A Minibinder for the Delta Subunit of Streptococcal ATP Synthase

The starting design was a minibinder of 74 residues, posed against the delta subunit of ATP synthase from Streptococcus, a protein that helps join the enzyme's catalytic head to its membrane-bound part. The structures here are models, and every effect on binding is a computed estimate, not a laboratory measurement.

Target sequence: MDKKTLTLVENYSKSLVDVAVEHHLIPEVRQDLTALLEIFQATDLATTLSHEGLSQTEKAALVSQLQAGSHVFVNNFLEVIKQNERESLLETILSSALEKLSLISNEFPLEIQVSESLSDAQKDRLKAAAEKKFDISVGQVDEVINPELIGGFILKANNKIIDTSIKSQLQQLKMNLK
Starting design: SKELERVAKKIDKIVAKPNLTKKEIKRLMKLIVEYLLLIMQAMINGVTVKELANDLAKFKHYPKVLDEQIDKHR

Here is the predicted structure of the unmutated complex.
């Protein structure tokens, strides 16, 4: 990503964050950004918004669909994105803004990797363990089934990792024997 | 949903052809956008990614076919 694009992303992200902080809307904006980014991830929407064959009318329609699920403040921000024709940068802008808001609120998504699906009670215990170990609040819990885990679990949040997998323990044993 | 299935059926007819005209490529892009809009609407209305897994798998395939057809015309 070139420096001009990085500057644009930073300016839009900072503007969204600054207004959310000023208006005391951090939880509401975080909720909206989390929901929007889930749509981007599931559909690979950023790739479509950057496609050469997509007309400006179609880009605007896709962003307008996102406004249907968001509160007024985020909707007004999305309107500015459409007016300035920055739809292709939108995922990067929202991700940067959510990261900034997460740091301010000390609230982060938790990824749990396991070999088999967890019960709700098991998820709650791992959430509590991650909150204690990482010294964070957990917002969204994302369960990822990883069949390559022989046993144990991996917890990821705020660029921190707890890896209790047997695969990782065997790899560490191999390194210690050298 | 019935709407996703209807749009998918239209897309499937177009992508079944080995070579598309420029008009058909433009129509395919429009239908892909319509399919995406319907998936997004469902997610906003609370349908989970798990419930949409098959629809998302189909959607992932369609832009690849579009890009292949566009490359044939370059």
């Amino acid at each position: 990503m070139d420096k001009k694009t990085l500057t644009l992303v930073e300016n839009y992200s900072k503007s969204l964050v600054d207004v959310a902080v000023e208006h005391h809307l951090i939880p509401e904006v975080r909720q909206d950004l989390t929901a929007l980014l889930e749509i981007f991830q599931a559909t690979d929407l950023a790739t479509t918004l950057s496609h050469e064959g997509l007309s400006q009318t179609e880009k605007a329609a896709l962003v307008s669909q996102l406004q249907a699920g968001s509160h007024v403040f985020v909707n007004n921000f999305l309107e500015v994105i459409k007016q300035n024709e920055r739809e292709s940068l939108l995922e990067t802008i929202l991700s940067s803004a959510l990261e900034k808001l997460s740091l301010i609120s000390n609230e982060f998504p938790l990824e749990i990797q396991v070999s088999e699906s967890l019960s709700d009670a098991q998820k709650d215990r791992l959430k509590a363990a991650a909150e204690k170990k990482f010294d964070i609040s957990v917002g969204q819990v994302d369960e990822v089934i990883n069949p390559e885990l022989i046993g144990g679990f991996i917890l990821k949040a705020n660029n921190k990792i707890i890896d209790t997998s047997i695969k990782s323990q065997l790899q560490q044993l191999k390194m210690n024997l050298k | 949903s019935k709407e996703l299935e209807r749009v998918a059926k239209k897309i499937d007819k177009i992508v079944a052809k080995p070579n598309l005209t420029k008009k058909e490529i433009k129509r395919l892009m429009k239908l892909i956008v319509e399919y995406l809009l319907l998936i997004m609407q469902a997610m906003i209305n609370g349908v989970t990614v798990k419930e949409l897994a098959n629809d998302l798998a189909k959607f992932k395939h369609y832009p690849k076919v579009l890009d292949e057809q566009i490359d044939k015309h370059r």

The binder sat on the target mainly through its second and third helices. Along helix 2, Met29 lay against the target's His51, Gly53 and Leu54, and Val33 against Glu58 and Leu62. Leu36 reached Thr43, Leu45, Thr48 and Leu62 of the target, while Leu37 and Met40 covered its Leu62 and Gln65. Farther along, Met43 and Ile44 met the target's Ile39. From helix 3, Leu56 touched the target's Ala42 and Thr43, and Asp67 hydrogen-bonded to its His51. Arg74, near the binder's end, formed a salt bridge with the target's Glu52. This was the first incumbent.

Trial 1 combined four mutations in helix 3: leucine 56 to methionine, phenylalanine 59 to valine, leucine 66 to tryptophan and aspartate 67 to asparagine. Set against the target, this binder was a large predicted regression from the incumbent. Leu56 had rested on the target's Ala42 and Thr43, Phe59 and Leu66 had made only slight contact, and Asp67 had bonded to His51. The model gave no trustworthy placement for the variant, so its new contacts cannot be read. Valine is smaller than phenylalanine and not aromatic, which may have contributed. The starting design remained the incumbent.

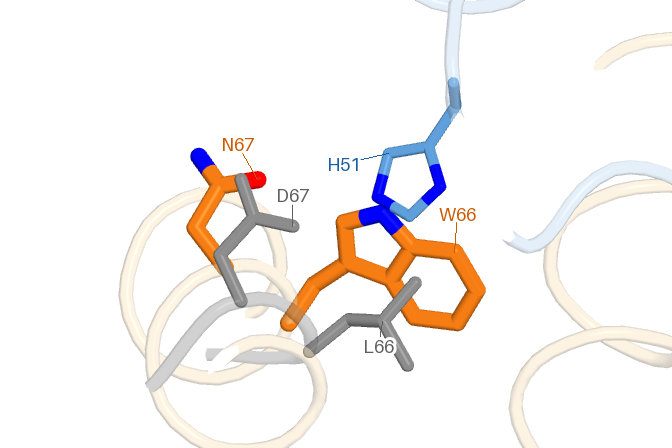
Close-up of leucine 66 to tryptophan and aspartate 67 to asparagine, laid onto the earlier design's pose, with old side chains gray, new ones orange and the target's His51 blue. These views use one predicted model apiece and draw its polar contacts as dashes; the text counts only contacts that most of the models share.

Trial 2 paired leucine 37 to arginine, in helix 2, with leucine 56 to alanine, in helix 3. In this variant the binder's hold on the target was predicted to be far weaker. Leu37 had covered the target's Leu62 and Gln65, with its backbone hydrogen-bonded to Gln65. Arg37 kept that backbone bond, added one from its side chain to Gln65, and lay against Ala61 and Leu62. Ala56 kept only a light touch on the target's Ala42, as might be expected of a smaller side chain. These contacts do not explain so large a loss, and the incumbent stood.

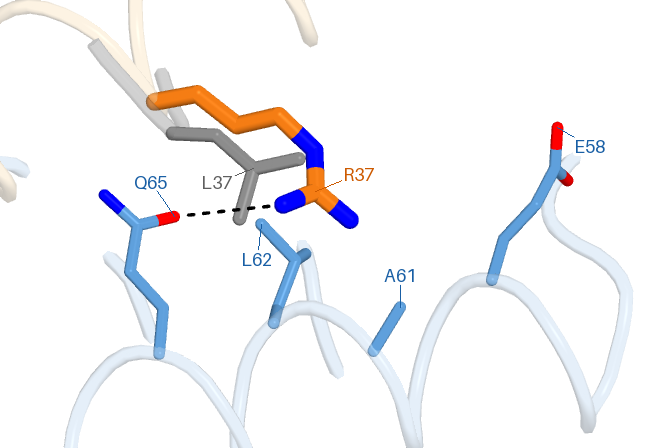
Close-up of leucine 37 to arginine, with the target's Glu58, Ala61, Leu62 and Gln65.

Trial 3 joined methionine 29 to histidine, in helix 2, to the same leucine 56 to alanine. Together they appeared, by the computation, to compromise binding severely. Met29 had rested on the target's His51, Gly53 and Leu54; His29 instead met Leu54 and Glu58, with a hydrogen bond to Glu58. Ala56 again only grazed Ala42, and Val33 lost its contact with the target's Leu62. The trial does not show which mutation did the harm, and the starting design was kept.

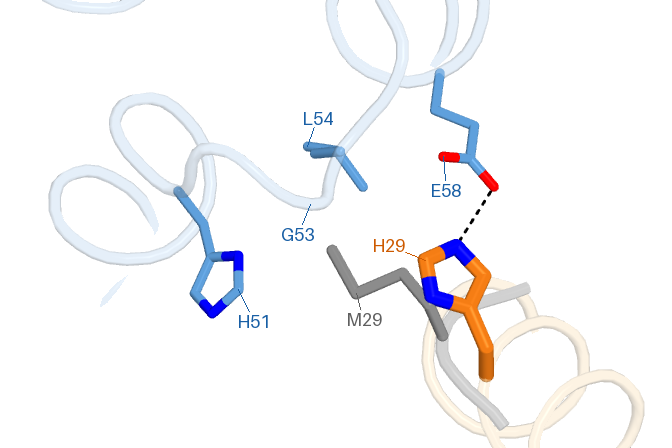
Close-up of methionine 29 to histidine, with the target's His51, Gly53, Leu54 and Glu58.

Trial 4 changed leucine 36 to arginine, in helix 2, and leucine 66 to isoleucine, in helix 3. The variant was predicted to associate with the target much less readily than the incumbent. Leu36 had been buried against the target's Thr43, Leu45, Thr48 and Leu62, whereas Leu66 had only brushed His51. No dependable pose emerged for the variant. A likely reason is that arginine brought a charge to a largely greasy spot. Neither mutation was carried forward.

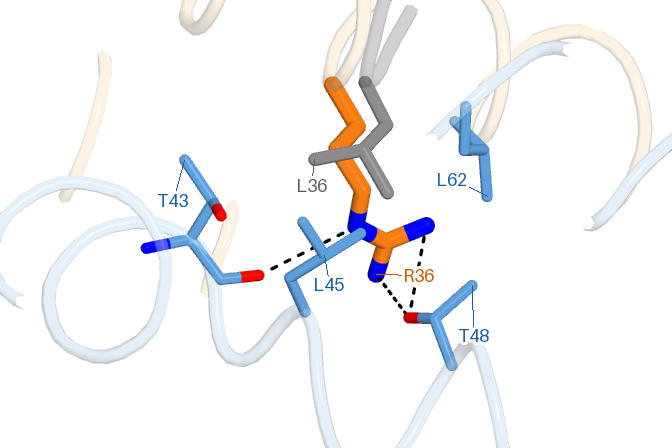
Close-up of leucine 36 to arginine, with the target's Thr43, Leu45, Thr48 and Leu62.

Trial 5 made four mutations in helix 2: leucine 36 to glycine, leucine 37 to phenylalanine, glutamine 41 to serine and isoleucine 44 to phenylalanine. Their consequence for complex formation was a large predicted loss. Before the change, Leu36 and Leu37 covered the target's Leu62, Gln41 made a marginal contact with Gln65, and Ile44 lay on Ile39, Gln65 and Ala68. The variant could not be placed reliably. Glycine has no side chain to replace leucine's bulk at position 36, which may be part of the reason. The starting design stayed in place.

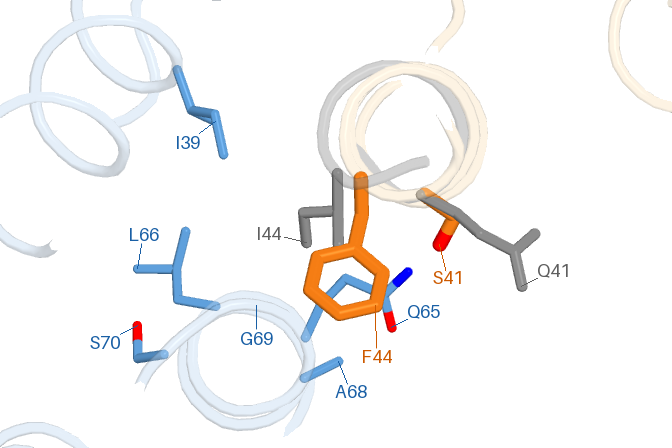
Close-up of isoleucine 44 to phenylalanine and glutamine 41 to serine, laid onto the earlier design's pose, with the target's Ile39, Gln65, Leu66, Ala68, Gly69 and Ser70.

Trial 6 paired methionine 29 to histidine with histidine 61 to tyrosine, in helix 3. Set against the target, this binder was a predicted improvement on the incumbent. His29 gave up Met29's contacts with the target's His51, Gly53 and Leu54, and settled on Glu58 with a hydrogen bond. Position 61 had no steady contact with the target before or after. The polar pairing with Glu58 may have helped, but the two mutations were not separated, and the same histidine had been part of the loss in trial 3. Both mutations were carried forward in the new incumbent.

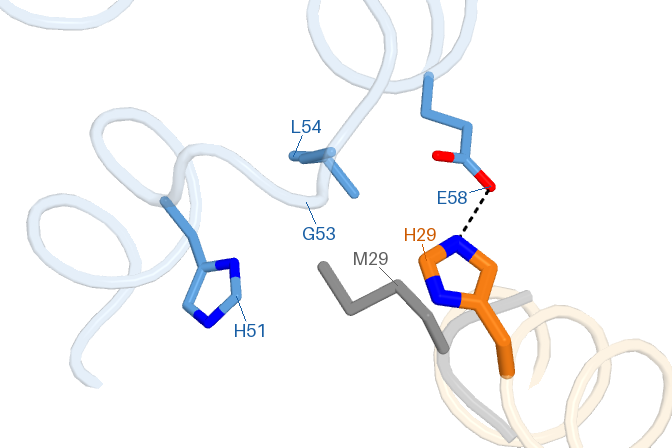
Close-up of methionine 29 to histidine, with the target's His51, Gly53, Leu54 and Glu58.

Trial 7 added valine 33 to glycine and leucine 37 to tyrosine, in helix 2, with valine 49 to isoleucine and leucine 56 to tryptophan, in helix 3. In this variant the hold on the target was predicted to be far weaker. In the incumbent, Val33 lightly touched the target's Leu54 and Glu58, Leu37 covered Leu62 and Gln65, Val49 lay on Glu38, and Leu56 on Ala42 and Thr43. The new arrangement was too uncertain to interpret. The loss of valine's side chain at position 33 may have contributed. The incumbent from trial 6 remained.

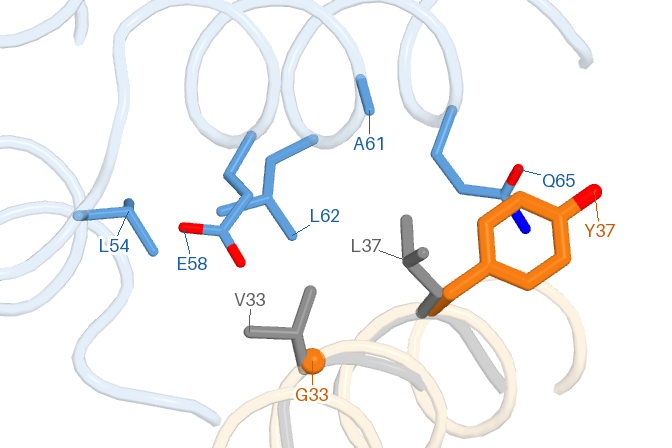
Close-up of leucine 37 to tyrosine and valine 33 to glycine, laid onto the earlier design's pose, with the target's Leu54, Glu58, Ala61, Leu62 and Gln65.

Trial 8 tested methionine 40 to asparagine, in helix 2, with lysine 60 to methionine, in helix 3. By the computation, the pair appeared to compromise binding severely. Met40 had been nestled among the target's Ile39, Leu45, Leu62, Gln65 and Leu66, while Lys60 merely skimmed Ala42. The variant's pose was not reliable. Asparagine is smaller and more polar than methionine, a probable handicap among so many greasy neighbors. The incumbent was unchanged.

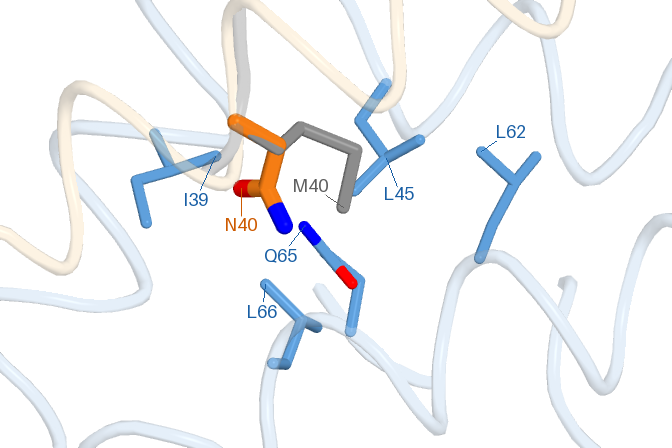
Close-up of methionine 40 to asparagine, laid onto the earlier design's pose, with the target's Ile39, Leu45, Leu62, Gln65 and Leu66.

Trial 9 changed two helix 2 residues, leucine 36 to threonine and isoleucine 39 to threonine. The variant was predicted to associate with the target much less readily than the incumbent. Leu36 had lain against the target's Thr43, Thr48 and Leu62; Ile39 had made only a faint contact with Thr43. No convincing pose was found for the pair. Threonine is smaller and more polar than leucine, so position 36 may have lost useful greasy surface. Both mutations were dropped.

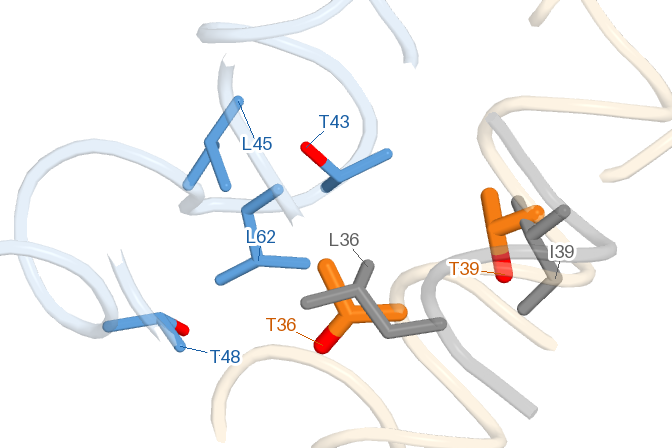
Close-up of leucine 36 to threonine and isoleucine 39 to threonine, with the target's Thr43, Leu45, Thr48 and Leu62.

Trial 10 combined leucine 36 to glutamine, leucine 37 to isoleucine and isoleucine 44 to valine, all in helix 2, with leucine 56 to phenylalanine, in helix 3. The consequence for complex formation was a large predicted loss. These four side chains had together covered the target from Ile39 and Ala42 across to Leu62, Gln65 and Ala68. The model could not settle the variant's position. Glutamine's polar side chain was probably a poor substitute for leucine at position 36, though the trial does not isolate it. The incumbent stood.

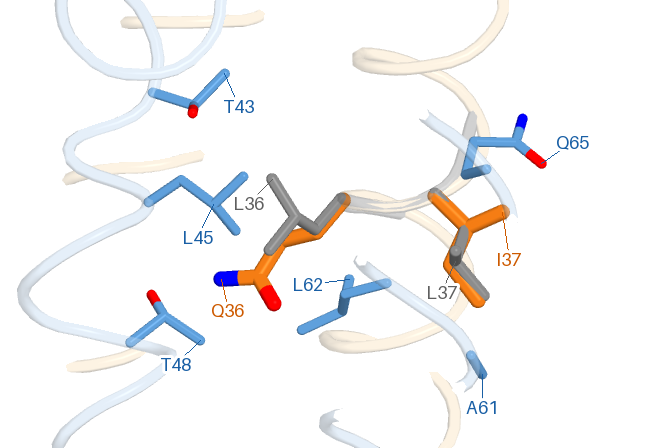
Close-up of leucine 36 to glutamine and leucine 37 to isoleucine, laid onto the earlier design's pose, with the target's Thr43, Leu45, Thr48, Ala61, Leu62 and Gln65.

Trial 11 brought together leucine 36 to threonine and leucine 37 to methionine, in helix 2, with valine 49 to leucine and leucine 56 to isoleucine, in helix 3. Set against the target, this binder was a large predicted regression from the incumbent. Three of the mutations exchanged one greasy side chain for another; only threonine 36, facing the target's Thr43, Thr48 and Leu62, added polarity. That may have mattered, but with no trustworthy pose the cause stays open. Nothing was carried forward.

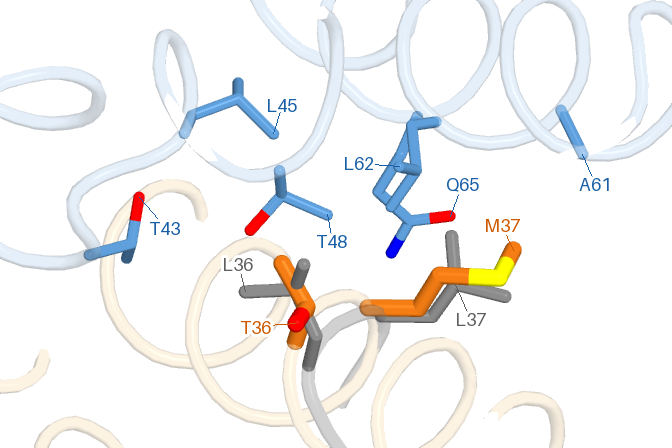
Close-up of leucine 36 to threonine and leucine 37 to methionine, with the target's Thr43, Leu45, Thr48, Ala61, Leu62 and Gln65.

Trial 12 changed leucine 37 to proline and methionine 40 to tyrosine, in helix 2, with lysine 50 to proline and aspartate 67 to leucine, in helix 3. In this variant the hold on the target was predicted to be far weaker. The binder shifted. Pro37 still touched the target's Gln65 but lost the backbone hydrogen bond to it. Tyr40 gave up Leu45, Leu62 and Gln65 for Ala35 and Leu36, and hydrogen-bonded to Ser70. Position 50 had no steady contact either way, while Leu67 gained contact with Thr48 and His51. Proline generally suits the middle of a helix poorly, which may explain part of the loss. The incumbent remained.

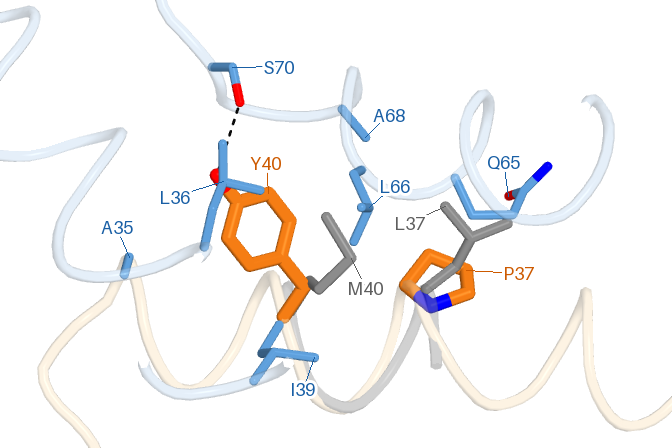
Close-up of methionine 40 to tyrosine and leucine 37 to proline, with the old binder laid onto the new pose and the target's Ala35, Leu36, Ile39, Gln65, Leu66, Ala68 and Ser70.

Trial 13 combined leucine 37 to arginine and methionine 43 to arginine, in helix 2, with leucine 56 to alanine and aspartate 67 to leucine, in helix 3. By the computation, the set appeared to boost binding over the incumbent. The binder shifted again. Arg37 lay on the target's Gln65 without the former backbone bond, and Ala56 kept Ala42 but lost Thr43. Arg43 formed a salt bridge with Glu38, and Leu67 settled on His51 and Leu54. The opposite charges of Arg43 and Glu38 offer a plausible reason, but the four mutations were not separated. Arginine 37 and alanine 56 had been paired in trial 2's loss, on the starting design. All four were carried forward.

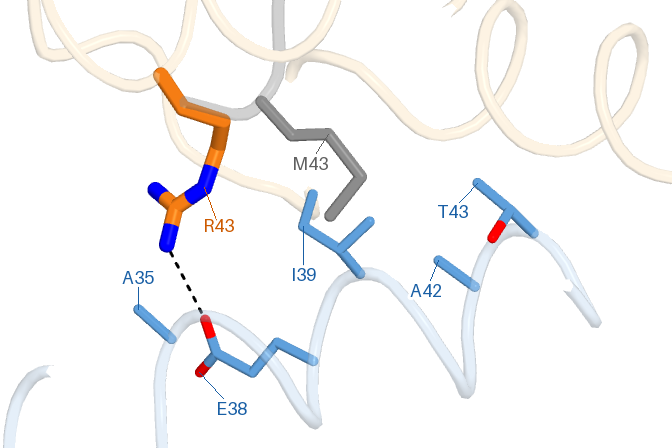
Close-up of methionine 43 to arginine, with the target's Ala35, Glu38, Ile39, Ala42 and Thr43.

Trial 14 tested arginine 37 to methionine and isoleucine 44 to leucine, in helix 2, with lysine 50 to serine and leucine 67 to tryptophan, in helix 3. The variant was predicted to associate with the target much less readily than the incumbent. Arg37 had lain on the target's Gln65, Ile44 on Ala68 and Gly69, and Leu67 on His51 and Leu54; Lys50 had no steady contact. The variant had no dependable pose, and the old contacts do not single out a cause. The incumbent from trial 13 was kept.

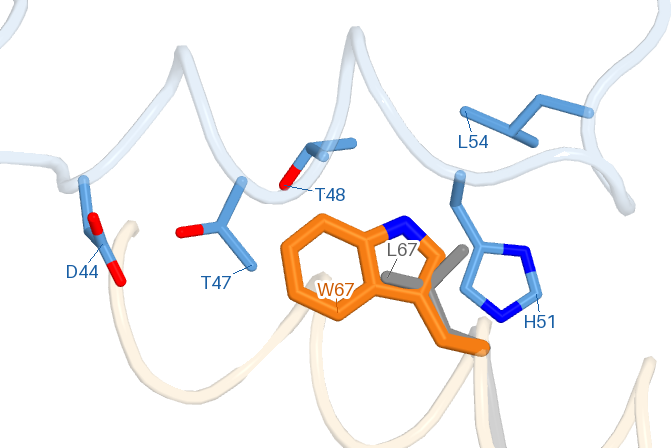
Close-up of leucine 67 to tryptophan, laid onto the earlier design's pose, with the target's Asp44, Thr47, Thr48, His51 and Leu54.

Trial 15 changed isoleucine 39 to methionine and arginine 43 to tyrosine, both in helix 2. Their consequence for complex formation was a plain predicted loss. Position 39 made only faint contact in either form, moving from the target's Ile39 to its Thr43. Tyr43 rested on Ala35 and Ile39 but no longer had the salt bridge to Glu38, and Leu36 lost its contact with Leu45. Tyrosine carries no positive charge to pair with Glu38, a likely reason for the decline. Arginine 43 stayed.

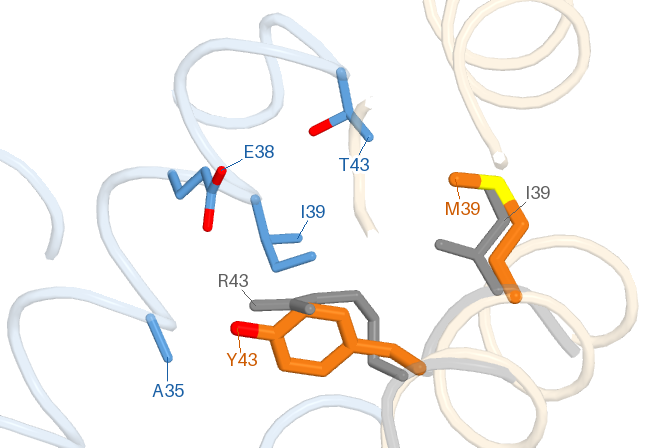
Close-up of arginine 43 to tyrosine and isoleucine 39 to methionine, with the target's Ala35, Glu38, Ile39 and Thr43.

Trial 16 combined isoleucine 39 to alanine, in helix 2, with valine 49 to isoleucine, lysine 50 to isoleucine and proline 63 to lysine, in helix 3. Set against the target, this binder was a large predicted regression from the incumbent. Ile39 had barely met the target's Ile39, Val49 had lain on Glu38 and Pro63 on Thr48, while Lys50 had no steady contact. The new pose was unreliable, and the contacts leave the size of the loss unexplained. The incumbent stood.

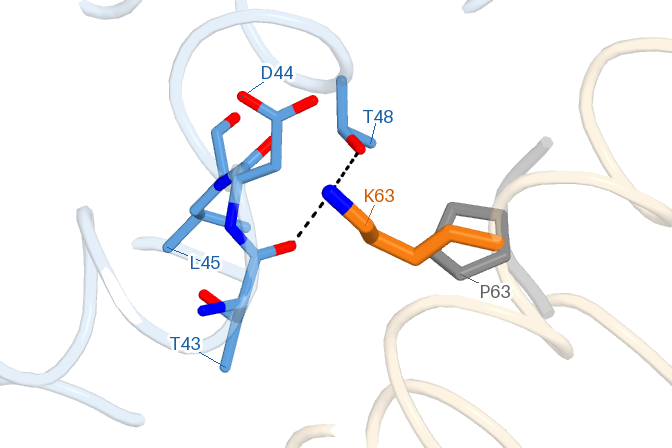
Close-up of proline 63 to lysine, with the target's Thr43, Asp44, Leu45 and Thr48.

The best design overall was therefore the one from trial 13. It differed from the start by histidine 29, arginine 37, arginine 43, alanine 56, tyrosine 61 and leucine 67, and was predicted to bind far better than the starting design.

Final design: SKELERVAKKIDKIVAKPNLTKKEIKRLHKLIVEYLRLIMQARINGVTVKELANDAAKFKYYPKVLLEQIDKHR

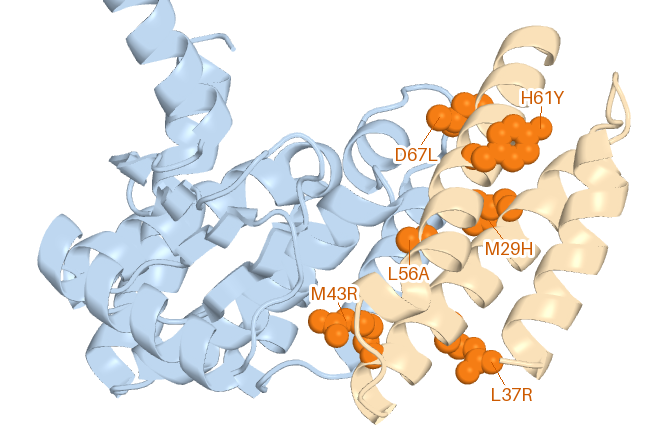
The whole final complex, with the target pale blue, the binder pale orange, and the side chains that differ from the start shown as orange spheres.

The predictions favor a binder that meets this target with a greasy center and well-placed polar contacts around it. At the center are Leu36 and Met40 of the binder, set against the target's Ile39, Leu45, Leu62, Gln65 and Leu66. Arginine, glycine, threonine and glutamine at position 36 all appeared in losing sets, as did asparagine and tyrosine at position 40. None was tested alone, but the safer course is to keep greasy bulk at both. Val33 and Ile44 extend this surface, and no replacement tried at either was part of a gain.

Near the rim, charge and polarity become useful. Position 43 seems to want a positive side chain facing the target's Glu38, the best-supported of the polar lessons, since arginine arrived with a gain and left with a loss. Histidine 29 suits Glu58 in the final model, where its side chain hydrogen-bonds to that residue's backbone. Leucine 67 lies against His51 and Leu54. Both histidine 29 and leucine 67 also appeared in losing sets, so their value may depend on their companions.

Positions 37 and 56 call for the most caution. Arginine 37 and alanine 56 belong to the best design, yet failed together on the starting one, and every other replacement at these positions came in a losing set. The predictions favor keeping both as they are in the final design, avoiding polar or undersized side chains at the greasy center and proline within the helices, and testing mutations singly wherever their effects remain entangled.